The target was an Lrp/AsnC family transcriptional regulator from Flavobacteriaceae.

Target sequence: MRPYFITLKEHTRKIGNQFVRDILSLNEVIECYNISGDYDFLLKVLVKDMKAYQNFVLNHLGELKNIGSAHSTFVMGEIKNTYMVPI

Starting minibinder sequence: HPLTPAEAERERLRRHRRLARELLEYFREYLARVDDPDASVTAEIAPSGRVITIRLRFRGRSYTFTKITNPNGEPEPDDAPIHVTVAVEEN

Modelled complex:
Amino acid sequence: MRPYFITLKEHTRKIGNQFVRDILSLNEVIECYNISGDYDFLLKVLVKDMKAYQNFVLNHLGELKNIGSAHSTFVMGEIKNTYMVPI
Amino acid sequence: HPLTPAEAERERLRRHRRLARELLEYFREYLARVDDPDASVTAEIAPSGRVITIRLRFRGRSYTFTKITNPNGEPEPDDAPIHVTVAVEEN
Repeated sequence: MRPYFITLKEHTRKIGNQFVRDILSLNEVIECYNISGDYDFLLKVLVKDMKAYQNFVLNHLGELKNIGSAHSTFVMGEIKNTYMVPI
Repeated sequence: HPLTPAEAERERLRRHRRLARELLEYFREYLARVDDPDASVTAEIAPSGRVITIRLRFRGRSYTFTKITNPNGEPEPDDAPIHVTVAVEEN
């Protein structure tokens, strides 16, 4: 079960850069992972409503010094939610 | 009074489109007030109506918002917090 969660402190120490520290300072960010591909990090964000999300993007995330492009996916409901991977 | 599965799905899709339109209008109102001639926002709705993509360009960066409705999921309360997954690029 625990393999899905990497502590934010471990990610920060392992990467050791200011951009990651700036991301982790945002109160809306509850999880942060280093990933590969077209993007560098995956964030789990919790906001009160869509207006709060807009504010987060425009005034918090968008103010980060080294922020590039971002892609957000909103979950409107769960189709399947399982913490165990079939073997 | 309970909705059939088909009626419930239509209601979810209708609500989904309304929320996406409201978000799009909110971005447009904000962008109209800022002096960024390259700023823009667009919305695309897949033929199924289940996937809405909003693309925002602001301060030389691109943001994509994808909203996906669940055909069999339970409706969320109006005041429930929103969980968002955000992939970001370090410049």

Every structure and effect reported here rests on computational prediction of the interface, not on measurement.

Trial 1 introduced Y30T/V84K into the starting design, the first parent. Helix residue Y30 had touched target L58, while V84, on binder strand 4, lay against target Y53, S72 and F74. The variant was predicted to bind worse and could not be placed reliably. Burying a charge beside aromatic rings was a plausible cause, though shortening Y30 may also have mattered.

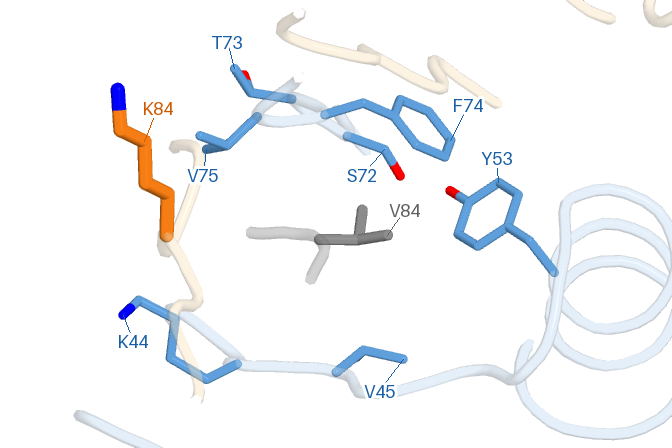
V84K overlaid on the parent's pose near target Y53, S72 and F74, with the old side chain gray, the new one orange and target residues blue. Dashes in these pictures mark polar contacts in a single prediction; a bond that most other predictions lack is treated as absent in the text.

Trial 2 tested N70L/V88R. Loop residue N70 had contacted target G77, E78 and I79, and V88, on strand 4, sat among target F41, L61 and I67. Predicted binding was worse. No dependable binding geometry emerged, perhaps because arginine suited that nonpolar pocket poorly or leucine lacked asparagine's hydrogen-bonding amide.

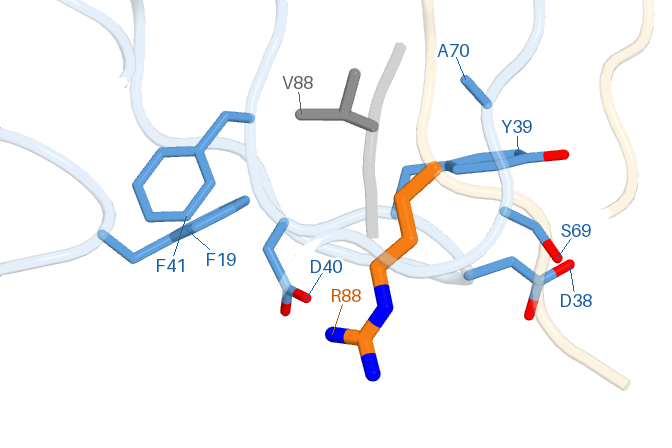
V88R overlaid on the parent's pose near target F19, D40 and F41.

In trial 3, F27I/I82A altered a helix residue touching target Q54 and L58 and a strand 4 residue touching target D49 and M50. This pair was predicted to bind worse. Its position on the target was uncertain; both substitutions removed nonpolar bulk, so either could have loosened the packing.

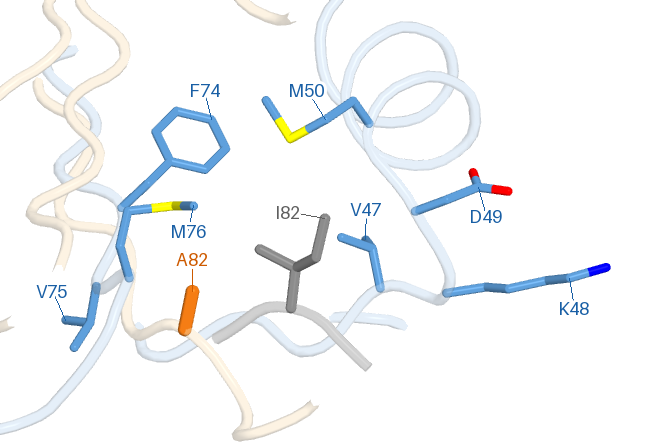
I82A overlaid on the parent's pose near target V47, D49 and M50.

Trial 4 made K67F on strand 3, where lysine had lain against target M50 and F74. The variant was predicted to bind far better and became the parent. Phenylalanine kept both partners, and the binder helix gained contacts from H16 to target M76 and from L19 and E22 to target M50. An uncharged ring probably suited this nonpolar patch and let the helix settle against it.

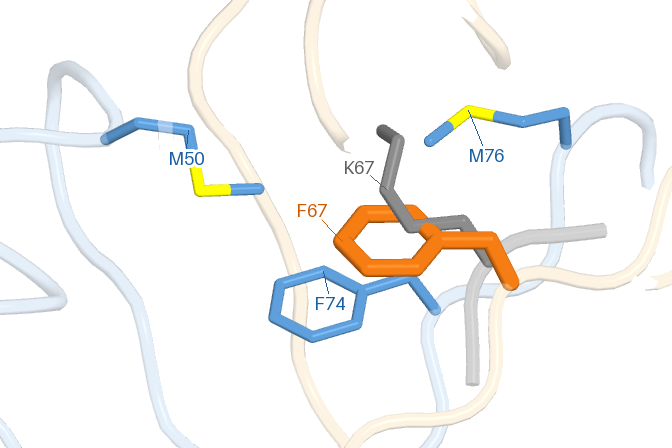
K67F beside target M50, F74 and M76.

Trial 5 combined F67W/H83N, replacing the ring against target M50 and F74 and a strand 4 histidine against target L46. Predicted binding was about the same, and the parent was kept. W67 retained target F74 but not M50, and N83 only grazed its neighbors. New helix contacts with target V57 and L58 may have offset these losses.

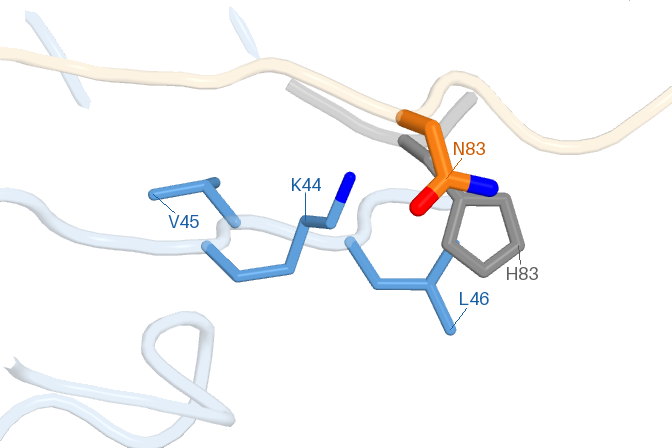
H83N beside target K44, V45 and L46.

Trial 6 applied T64I/A87K to two strand residues that paired with the target backbone; T64 also touched target H71, and A87 target Y39. The design was predicted to bind far worse. It adopted a different pose, with I64 making no lasting contact and K87 merely brushing target G68 and S69. Lysine may have been too long for the alanine site, although its effect was not isolated.

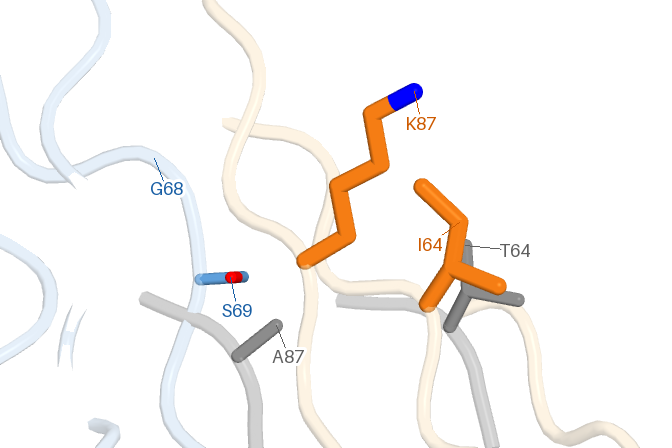
T64I/A87K near target G68 and S69, with the parent overlaid on the new pose.

Trial 7 examined I68W/I82Y. On strand 3, I68 had touched target T73 and formed backbone hydrogen bonds with target F74 and M76; I82 was surrounded by target V47, D49, M50 and F74. Binding was predicted to be far worse, and the complex could not be modelled with confidence. One or both large rings probably crowded the paired strands.

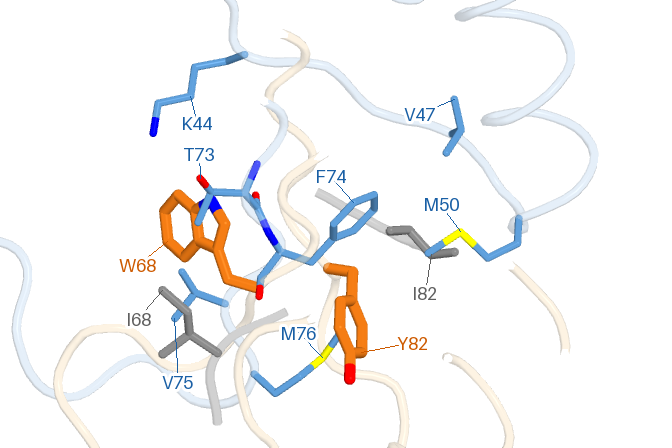
I68W/I82Y overlaid on the parent's pose near target V47, M50, T73 and F74.

In trial 8, R15P/I68H changed a helix residue that grazed target M76 and the isoleucine beside target T73. The result was far worse predicted binding. Neither new residue held a stable contact, and binder H16, L19 and E22 lost their hold on the target methionines. Proline may have disrupted the helix, while histidine may have weakened the strand pairing.

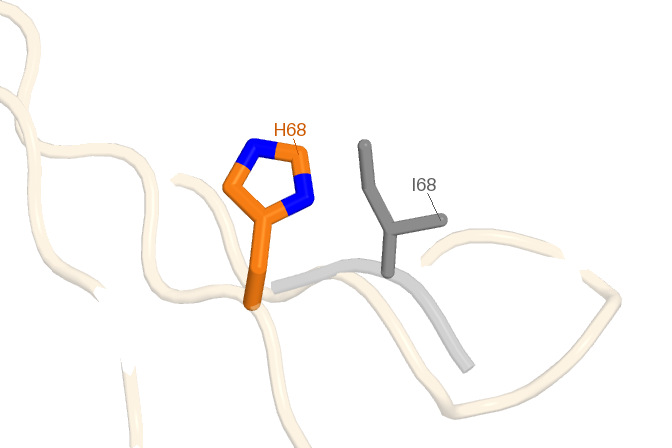
I68H with the parent overlaid on the new pose and no target residue close enough to draw.

Trial 9 made the single substitution F58V on strand 2, where the ring had rested on target L58. This variant was predicted to bind far worse. Valine no longer reached the target consistently, binder L56 and Y63 met target L58 instead, and several helix contacts with target M50 and M76 disappeared. The large ring therefore appeared to support packing well beyond its direct partner.

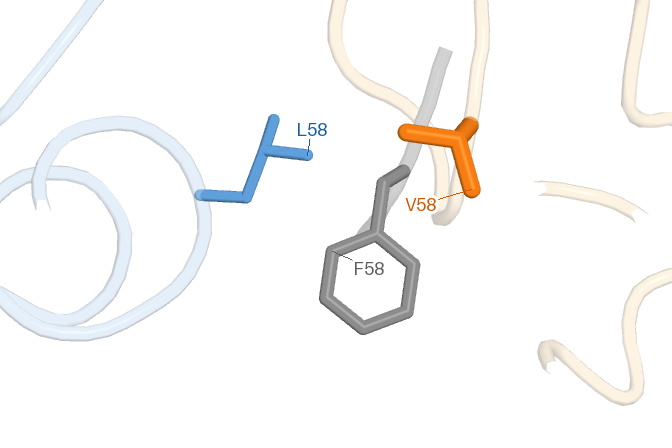
F58V beside target L58.

Trial 10 placed V88I in the pocket formed by target F19, F41, L61 and I67. Predicted binding was essentially unchanged, so valine stayed. Isoleucine preserved the backbone hydrogen bonds and reached target I23, L43 and A70 while losing I67. The pocket seemed to accept a slightly larger aliphatic group without rewarding it.

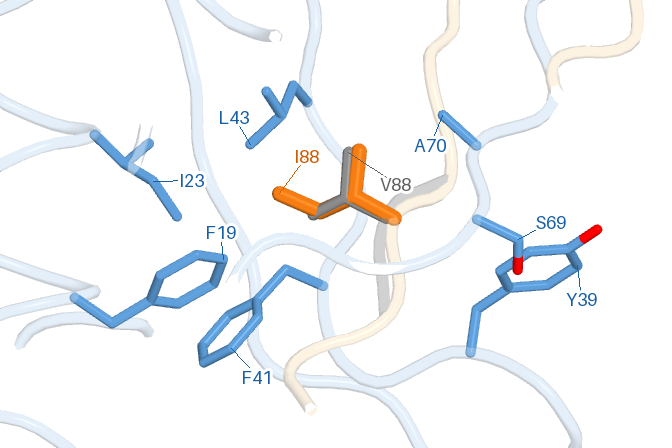
V88I among target F19, I23, F41 and L43.

Trial 11 introduced V84I/E89K on strand 4. V84 had faced target Y53, S72 and F74, and E89 had hydrogen-bonded to target G68 and S69. The variant was predicted to bind about as well as the parent and was not retained. I84 added packing against target V45 and K89 formed a salt bridge with target D40, but binder V88 lost packing against target F41 and L61, possibly cancelling any benefit.

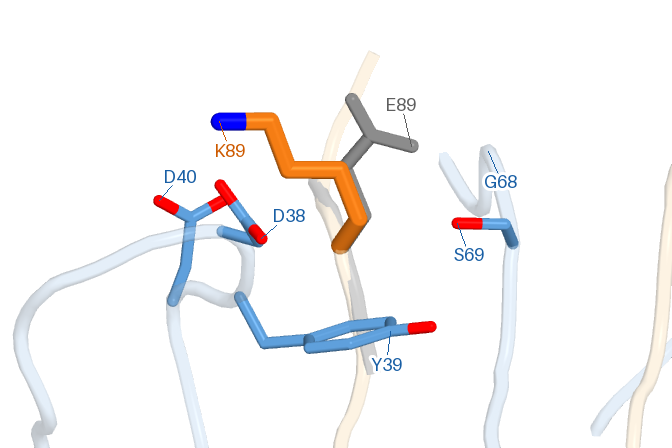
E89K beside target Y39, D40 and S69.

Trial 12 tested Y26L/T85W. Helix residue Y26 had touched target M50, K51 and Q54, while T85, on strand 4, touched target L42 and hydrogen-bonded to target K44. The pair was predicted to bind better and was carried forward. L26 kept the same neighbors, and W85 spread across target L42, L43 and K44. The indole plausibly covered more nonpolar surface, but the gain could not be assigned to either substitution alone.

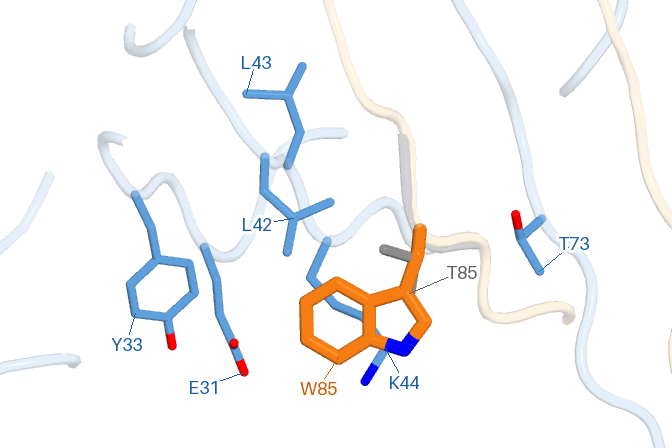
T85W beside target L42, L43, K44 and T73.

In trial 13, T64L/E74D replaced the threonine against target H71 and a loop glutamate whose backbone bonded to target E78. Predicted binding barely moved, and the parent stood. L64 kept the strand pairing and the contact with target H71, whereas D74 only skimmed target G77 and E78. Neither the threonine hydroxyl nor that loop bond appeared essential.

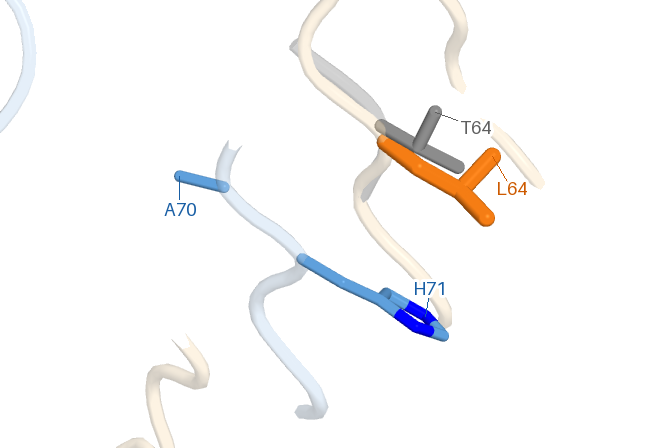
T64L beside target A70 and H71.

Trial 14 made I68L/E76Q, changing the isoleucine against target T73 and a loop glutamate near the like charge of target E78. The design was predicted to bind much as before and was set aside. L68 preserved the contacts of isoleucine, suggesting that a similar aliphatic group sufficed. Q76 hydrogen-bonded to target E78; the contacts did not explain why this brought no gain.

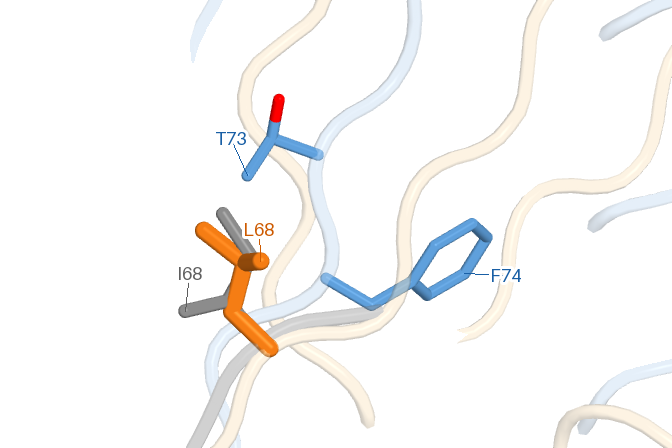
I68L beside target T73 and F74.

Trial 15 added a hydroxyl through F65Y, at a strand 3 position enclosed by target Y53, V57, S72 and F74. Binding was predicted to be worse. Tyrosine kept the other partners but lost target V57, as did binder Y63. The polar group probably fitted poorly in this largely nonpolar site.

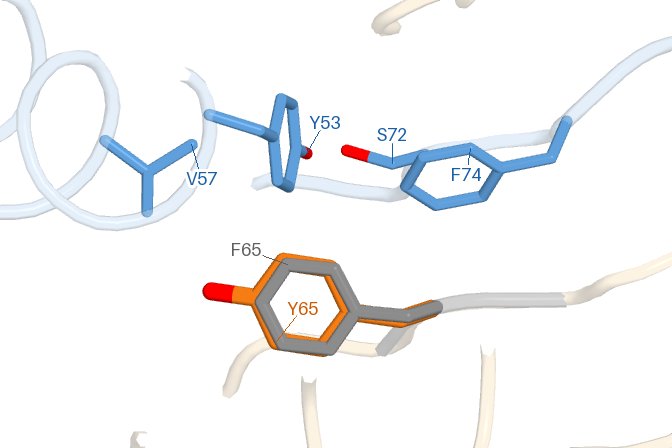
F65Y among target Y53, V57, S72 and F74.

Trial 16 combined H16L/T69D. Helix residue H16 had rested on target M76, which T69, on strand 3, only grazed. The variant was predicted to bind better and replaced the parent. L16 stayed on target M76, now joined by binder R15, while D69 remained peripheral and binder W85 gained a hydrogen bond to target E78. Leucine may have matched the methionine better, although the substitutions were not tested separately.

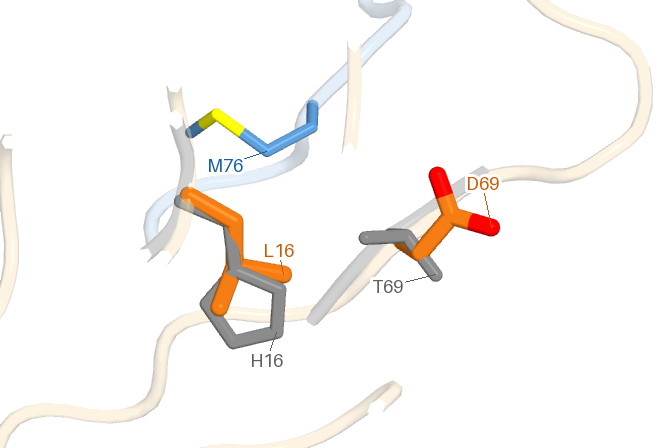
H16L/T69D beside target M76.

The best design overall carried H16L/Y26L/K67F/T69D/T85W and was predicted to bind far better than the start, with a confidently modelled interface.

Final sequence: HPLTPAEAERERLRRLRRLARELLELFREYLARVDDPDASVTAEIAPSGRVITIRLRFRGRSYTFTFIDNPNGEPEPDDAPIHVWVAVEEN

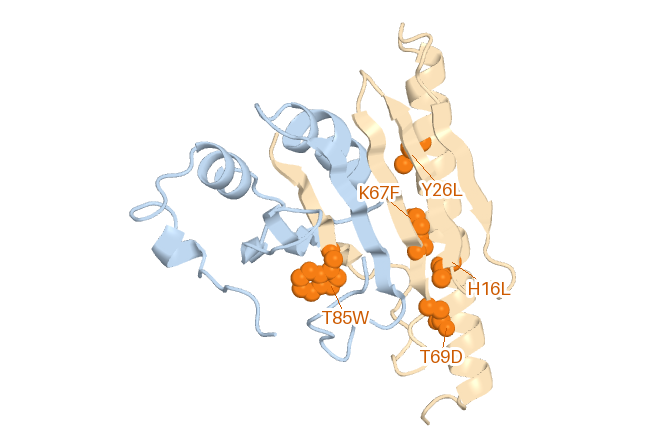
The whole final complex, with the target pale blue, the binder pale orange and side chains that differ from the start as orange spheres.

The predictions favored a binder that paired strands 3 and 4 with the target backbone and covered the adjoining nonpolar surface. The clearest preferences were for phenylalanine at three binder positions: over lysine at 67, against target M50 and F74; over valine at 58, against target L58; and over tyrosine at 65, against target Y53 and V57. Paired substitutions supported L26 with W85, and L16 with D69, placing leucines on the target methionines and a broad ring over target L42 and K44.

Elsewhere on the binder, the predictions favored compact nonpolar residues: valine or isoleucine at 84 and 88, isoleucine or leucine at 68, isoleucine at 82 and alanine at 87. Changes to avoid, inferred only from pairs, included long positive side chains at 84, 87 and 88, rings at 68 and 82, smaller residues at 27, 30 and 82, and proline in the helix. Variants that added a salt bridge or hydrogen bond from binder position 89 or 76 brought no net predicted benefit.